# Side-chain changes in a minibinder against a thioesterase domain-containing protein

A phenylalanine on a strand of the target lies among nonpolar side chains from helices 2 and 3 of a 93-residue minibinder, while arginines on the target's loops meet acidic binder residues. The target is a thioesterase domain-containing protein from unclassified Candidatus Tectomicrobia, possibly just one domain of it.

Target sequence: MLERWKGNFNGLVGLQFVDGGEGFAKIRLPVRPEVLQPWGTVHGGAVATLLDVTGGVGAHLSYPRGTRLVTVEMKINYIAPQGEGALLAESEMLHRGRRTTVWKVQAVDEAEGRLRAVATMTYMVIAGEPEGFPG

Starting binder: GEEEARRQLAELMREAKRLVARNEAIQAGAGSVSEEEYERQMAELEDDQFDLLRVFNRLKKEIKKQGYKELLKELDAALEKFLRFINEVLDNN

Co-folded model of the target and the binder:
């Protein structure tokens, strides 16, 4: 189950759901002062959050209702900085297994489509029923 | 066939309208329920929204595979509206 974003970290970063389905999702990150480094580019941690959530939403939509997923691995290549406008991230499922799913996620500058970051993400299905998982 | 796909799209659009109406009812009744009950109602709405999105996407794949161009345009318009609704629920409350 995806949690509401307002009041949580995804909302704090300012992520906006754009699109999603089995095998993909699209999330937008508007550039705001709150996500900038002192020198005026988007913080690498905000970019990482965008990439992680974009893969995670796609993965959530690619598994049955009630499936719980956690991030196991994230490898990010930061290609170029973003100083204004917005980032648009899109995820693509590379593998869907019983316990693991592997995703490619790219973030581009929304206005011109220039690549800003690319990641490979691995999420793990936490087995079973929604009972007091330690998180 | 195309007629069956059109009936399926019509049903999805009716379901989407029901979810919009359910959101409106939840908001109208928000002052009359506990915070816990409100969050439960919204979480259930979000789950149902994404369940319906999965069905939209499955139907879209079939319509594209069969080449029903006019119906695909109708579906895309409905889906765009539904995606905006999902974003509003995620962002709003």
């Amino acid at each position: 189950m995806l949690e509401r974003w307002k009041g949580n970290f995804n909302g704090l970063v300012g992520l906006q759901f754009v699109d999603g389905g089995e095998g993909f999702a699209k999330i937008r990150l508007p550039v705001r002062p709150e996500v900038l480094q002192p020198w005026g580019t988007v913080h690498g941690g905000a970019v990482a959050t965008l990439l992680d959530v974009t893969g995670g939403v796609g993965a959530h939509l690619s598994y049955p209702r009630g499936t719980r997923l956690v991030t196991v691995e994230m490898k990010i290549n930061y290609i170029a900085p973003q100083g204004e406008g917005a980032l648009l991230a899109e995820s693509e499922m590379l593998h869907r297994g019983r316990r693991t799913t592997v995703w490619k996620v790219q973030a581009v500058d929304e206005a011109e489509g220039r690549l800003r970051a690319v990641a490979t993400m691995t999420y793990m299905v936490i087995a079973g029923e929604p009972e007091g998982f330690p998180g | 066939g195309e007629e069956e796909a059109r009936r399926q799209l019509a049903e999805l659009m009716r379901e989407a309208k029901r979810l919009v109406a359910r959101n409106e009812a939840i908001q109208a009744g928000a002052g009359s329920v506990s915070e816990e009950e409100y969050e439960r109602q919204m979480a259930e709405l979000e789950d149902d929204q994404f369940d319906l999105l999965r069905v939209f996407n499955r139907l879209k794949k079939e319509i594209k595979k069969q080449g029903y161009k006019e119906l695909l345009k109708e579906l895309d318009a409905a889906l765009e509206k539904f995606l905006r609704f999902i974003n509003e629920v995620l962002d709003n409350n």

All structures and binding changes here come from computational prediction, with nothing measured in the lab. Each mutant is built from and compared with the parent sequence, the best design up to that point. Substitutions are always in the binder.

## M42F/V89Y

Predicted binding is reduced by M42F/V89Y. Binder Met42 on helix 2 and Val89 on helix 3 each graze target Arg4, and with aromatic rings at both positions the binder cannot be placed reliably. The added bulk may be responsible, though the two substitutions cannot be separated.

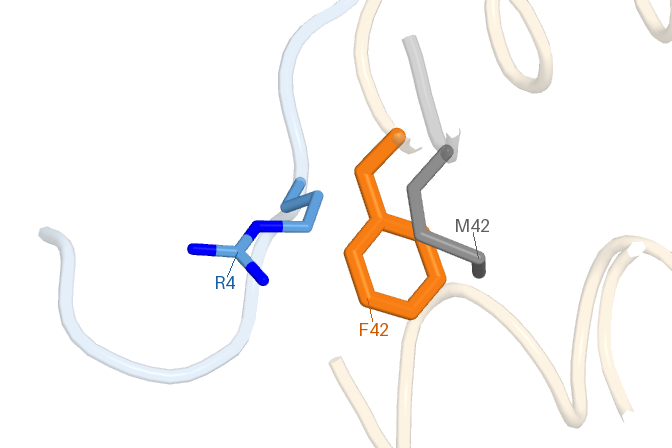
M42F beside target Arg4, with the old side chain in gray, the new one in orange and the target residue in blue. These views use one predicted model apiece and draw its polar contacts as dashes; the text follows the consensus of the predictions, so the two can differ.

## I86L

Computed binding goes down with I86L. Binder Ile86 on helix 3 rests against target Phe17, the strand phenylalanine, whereas the mutant has no dependable binding geometry. Leucine is as large and about as hydrophobic as isoleucine, so shape probably matters here.

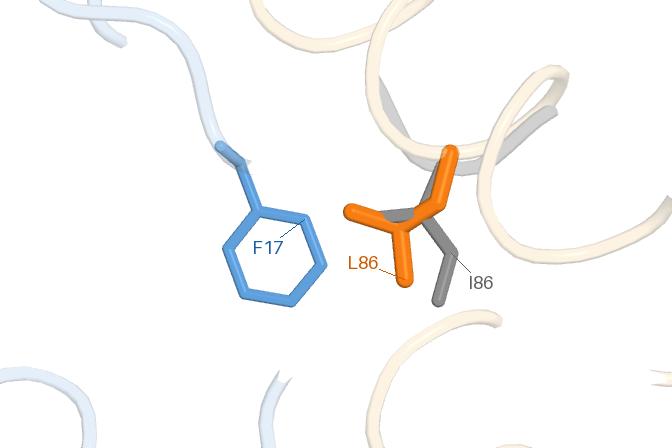
I86L beside target Phe17.

## D47G/I86V

D47G/I86V brings a large predicted gain and becomes the parent sequence. On binder helix 2, Asp47 lies against target Met1 and forms a salt bridge with target Arg65; glycine only brushes that arginine. Binder Val86 keeps the contact with target Phe17.

Elsewhere, binder Glu44 gains a backbone hydrogen bond with target Arg65, and binder Asn57 now bonds to target Asp19 and touches target Phe24, while binder Leu83 leaves Phe17. Smaller side chains may let the helices settle differently, but neither substitution can take the credit alone.

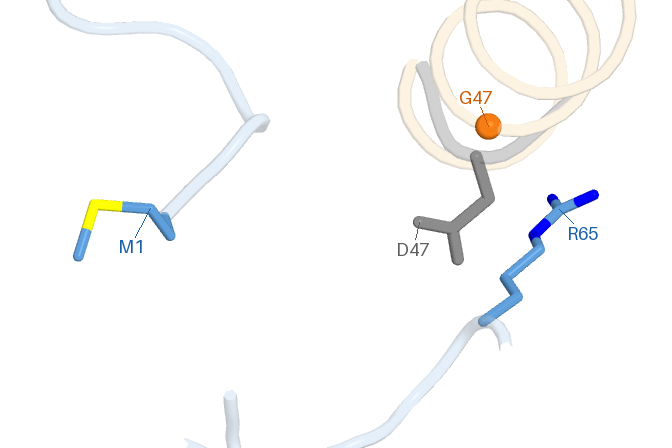
D47G with target Met1 and Arg65.

## E39Y/R58Y

The helix 2 pair E39Y/R58Y is predicted to be strongly deleterious. Binder Glu39 forms a salt bridge with target Arg4, while binder Arg58 has no consistent partner on the target. The mutant yields no trustworthy complex. Losing the charge pair is one possible cause, although either tyrosine could contribute.

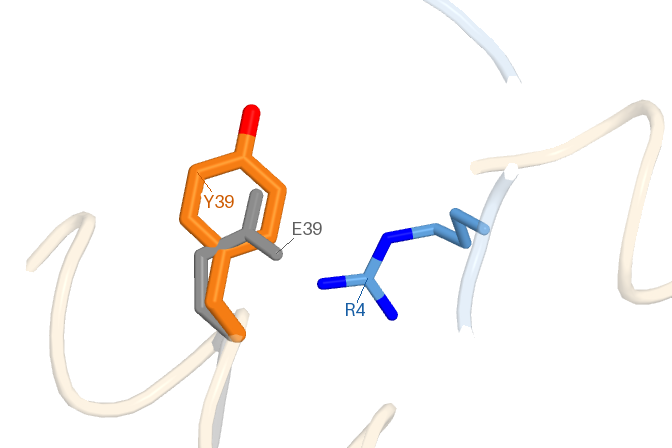
E39Y near target Arg4, with the mutant superimposed on the parent's pose.

## L53S

L53S causes a large predicted loss. Binder Leu53 on helix 2 covers target Phe17 and Gly20, and with serine the binder's position becomes uncertain. Glycine leaves the strand's backbone open to close packing, and a short, polar serine probably cannot fill that space.

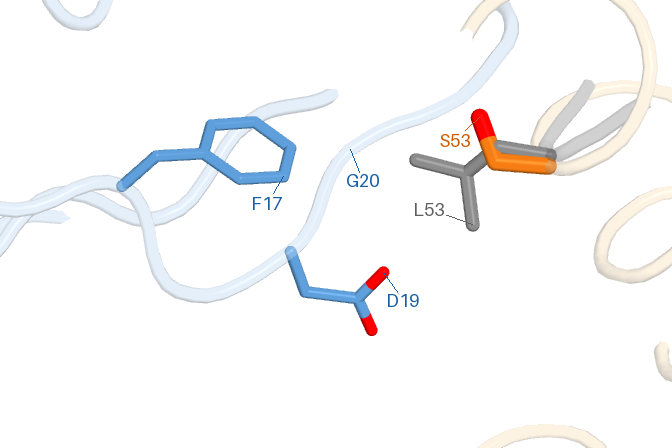
L53S near target Phe17, Asp19 and Gly20, with the mutant superimposed on the parent's pose.

## L83K/N87M

With L83K/N87M on helix 3, computed binding drops sharply. Binder Leu83 leans on target Asp19, and binder Asn87 touches target Phe17 and hydrogen-bonds to its backbone. A lysine near an aspartate might seem attractive, but no reliable complex emerges to support a salt bridge. Either substitution could be at fault.

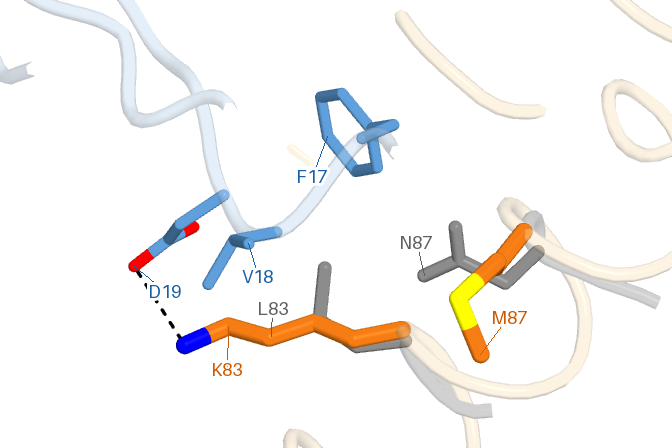
L83K/N87M with target Phe17, Val18 and Asp19.

## F50I

Predicted binding is reduced by F50I. Binder Phe50 on helix 2 spans target Leu2, Phe17 and Leu61, whereas isoleucine misses Leu2 and the binder shifts. Binder Glu46 gains a hydrogen bond to target His60, and binder Arg54 a salt bridge with target Asp19. However, binder Leu53 and Asn57 lose target Gly20, and binder Glu44 loses its bond with target Arg65. The ring's reach seems to matter more than the new polar contacts.

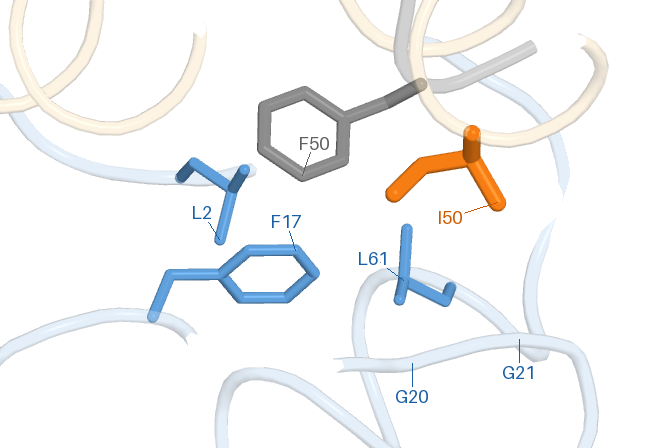
F50I among target Leu2, Phe17, Gly20, Gly21 and Leu61.

## L90Q/N92D

A large predicted loss follows L90Q/N92D. Binder Leu90 on helix 3 sits against target Arg4 and Phe17, while binder Asn92, in the following loop, skims target Lys6. The mutant has no well-defined placement. A polar glutamine beside the aromatic ring is a plausible cause, though it is not tested alone.

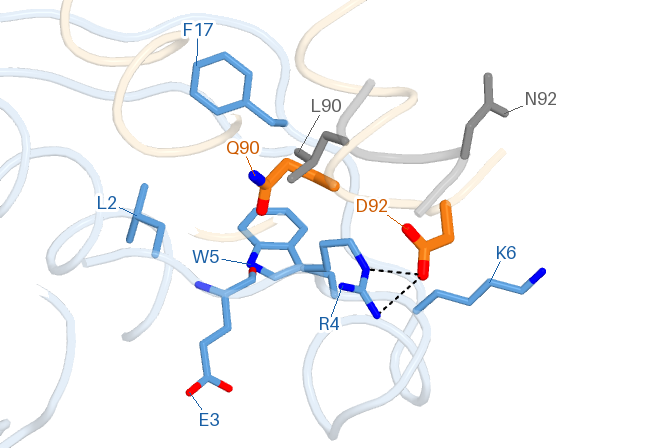
L90Q/N92D with target Leu2 through Lys6 and Phe17.

## N57H/L83I

N57H/L83I is predicted to be beneficial, and both substitutions are carried forward. On binder helix 2, His57 keeps the hydrogen bond to target Asp19 and the contact with target Phe24, but gives up asparagine's bond to the backbone of target Gly20. Binder Ile83 touches target Phe17 and Val18 as well as Asp19, leucine's only partner. Histidine's ring may suit Phe24, and isoleucine may fit the strand better; their separate shares are unknown.

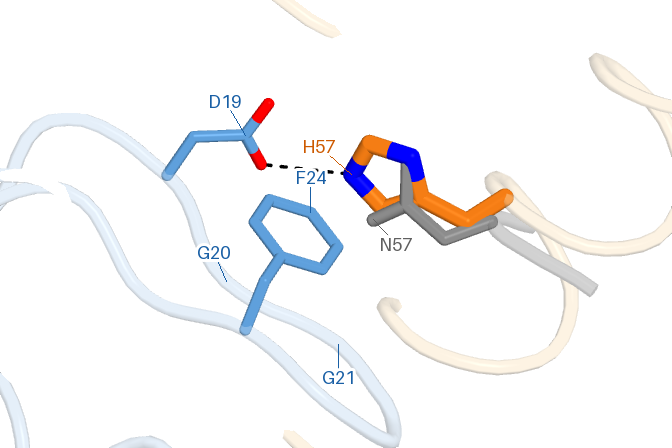
N57H with target Asp19, Gly20, Gly21 and Phe24.

## E44Q/L53Y

Computed binding falls steeply with E44Q/L53Y. In the parent sequence, Glu44 has a backbone hydrogen bond with target Arg65 and Leu53 covers target Phe17 and Gly20; the mutant cannot be positioned with confidence. Glutamine could in principle make a similar bond, so suspicion falls on the bulky tyrosine. Together with L53S, this suggests that position 53 suits a medium-sized nonpolar residue.

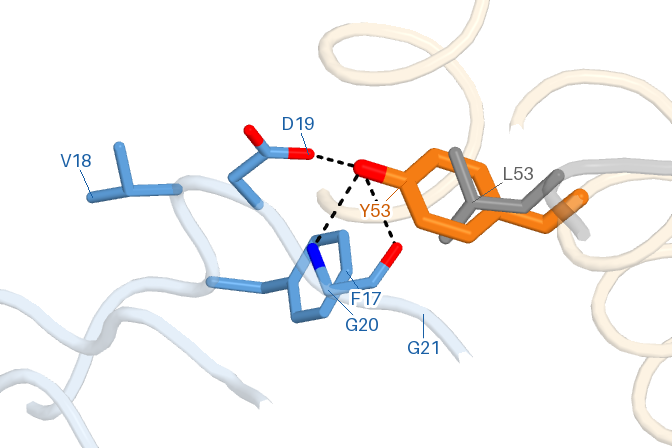
L53Y against target Phe17 through Gly21.

## G47A/N87L

Predicted binding is greatly reduced by G47A/N87L. Binder Ala47 makes fuller contact with target Arg65 than glycine does, but binder Leu87 lacks asparagine's hydrogen bond and hardly reaches target Phe17. Binder Glu44 also loses its bond with Arg65, and binder Leu90 loses target Trp5. Either new side chain might disturb how the helices sit.

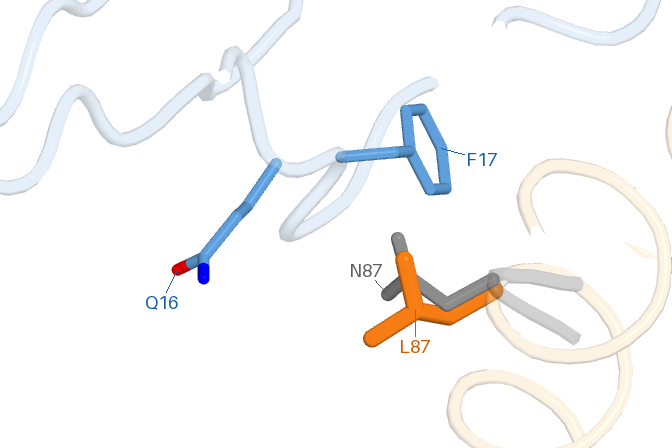
N87L beside target Gln16 and Phe17.

## A43D

A43D is predicted to be neutral, so the parent sequence stays. Binder Ala43 on helix 2 has only a glancing contact with target Arg65. Aspartate puts a negative charge near target Glu3 at no evident cost, perhaps because solvent screens the repulsion.

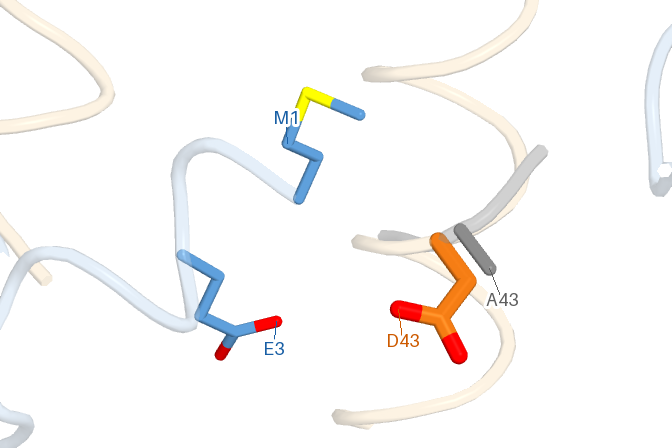
A43D near target Met1 and Glu3.

## E46L

Computed binding goes up with E46L, which joins the parent sequence. Binder Glu46 on helix 2 only skirts target Leu2, Glu3 and Arg4, whereas leucine settles against Glu3 and Arg4. Binder Met42 now also rests on Arg4, binder Val89 gains a backbone hydrogen bond with it, and binder Arg54 meets target Leu61. Charged residues have nonpolar stems, and leucine probably exploits these while removing a like charge near Glu3.

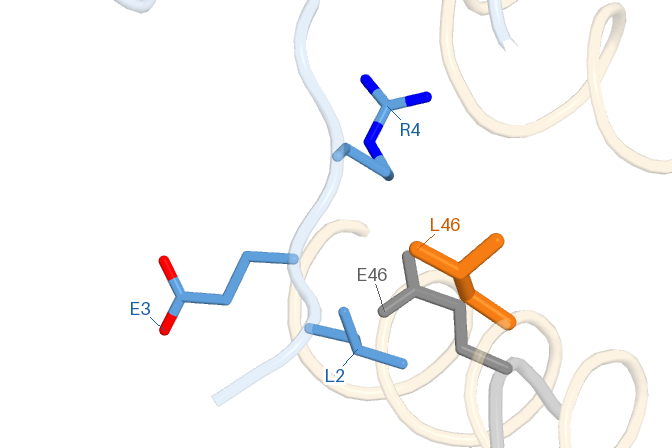
E46L with target Leu2, Glu3 and Arg4.

## E39D/A43D

Predicted binding is essentially unchanged by E39D/A43D, and the pair is not kept. Binder Asp39 preserves the salt bridge with target Arg4. Binder Asp43, replacing an alanine that now lacks a steady partner, also pairs with Arg4 but sits near target Glu3, and binder Val89 loses its backbone bond. These effects may cancel.

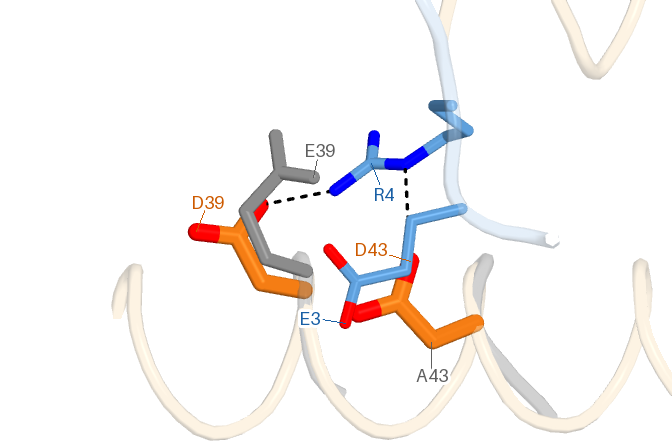
E39D/A43D with target Glu3 and Arg4.

## I83F

I83F is predicted to be deleterious. Like isoleucine, binder Phe83 touches target Val18 and Asp19, but it loses target Phe17. A rigid ring may follow this stretch of strand less well than a compact, branched side chain.

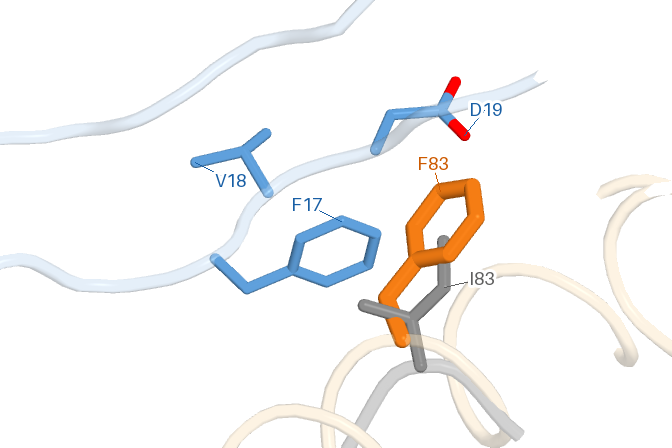
I83F with target Phe17, Val18 and Asp19.

## M42I

Computed binding holds about level with M42I, and methionine stays. Either side chain lies against target Arg4, suggesting some tolerance among nonaromatic, hydrophobic residues. Binder Val89 loses its backbone bond with Arg4 without apparent penalty.

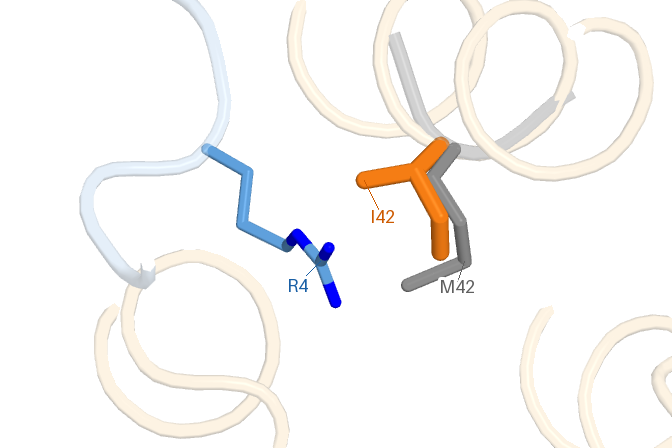
M42I beside target Arg4.

## N87A

N87A gives a predicted gain and is kept. Binder Ala87 still touches target Phe17, although the hydrogen bond to its backbone disappears, as does binder Val89's bond with target Arg4. The contacts alone do not explain the gain. A small residue may let helix 3 sit more comfortably on the strand, which would fit the predicted losses in the double mutants carrying methionine or leucine here.

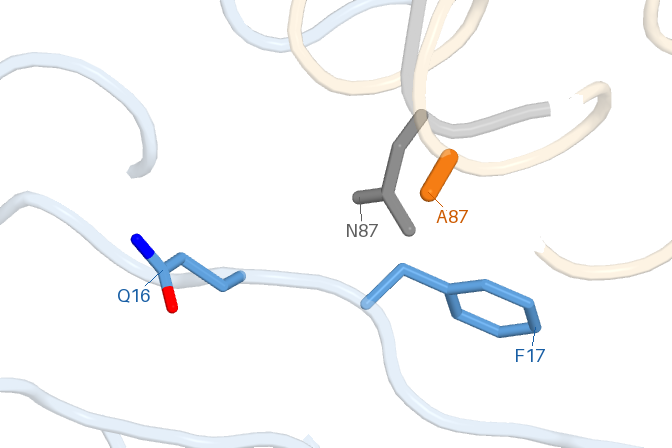
N87A beside target Gln16 and Phe17.

## The resulting design

The best design is E46L/D47G/N57H/L83I/I86V/N87A. Its predicted binding is greatly improved over the start, and its interface is modelled with confidence.

Final binder: GEEEARRQLAELMREAKRLVARNEAIQAGAGSVSEEEYERQMAELLGDQFDLLRVFHRLKKEIKKQGYKELLKELDAALEKFIRFVAEVLDNN

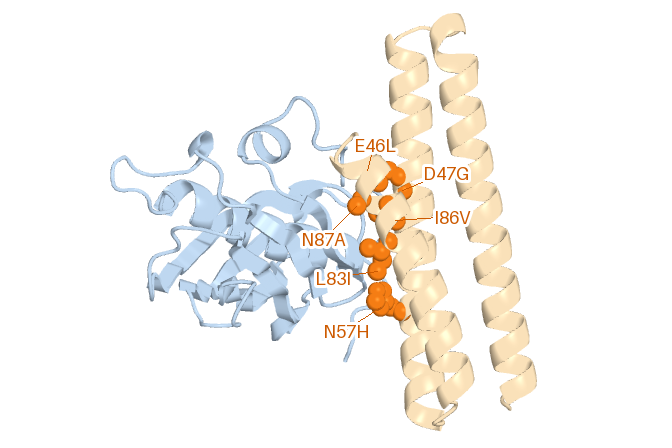
The whole final complex, with the target in pale blue, the binder in pale orange and side chains that differ from the start as orange spheres.

## What this target wants from a binder

The predictions favor a closely fitted nonpolar surface around target Phe17. On the binder, that means an aromatic Phe50, a medium-sized Leu53, a β-branched residue such as Val86, a small Ala87 and a hydrophobic Leu90, which also meets target Trp5 through packing and a backbone hydrogen bond. Further along, binder Ile83 rests on target Asp19, while binder His57 bonds to Asp19 and touches target Phe24. Support for His57 and Ile83, like that for Gly47 and Val86, comes from paired substitutions.

Around this core, the favored design pairs binder Glu39 with target Arg4 and binder Asp48 and Asp51 with target Arg65, and lays binder Leu46 against target Glu3 and Arg4. An extra acid at binder position 43 offers no predicted benefit.

The predictions argue against isoleucine at binder position 50, serine at 53, phenylalanine at 83 and leucine at 86. Less directly, the double mutants caution against aromatic residues at 39, 42, 53 and 89, lysine at 83, larger hydrophobic residues at 87 and a polar residue at 90. Overall, they appear to favor side-chain fit over additional polar contacts.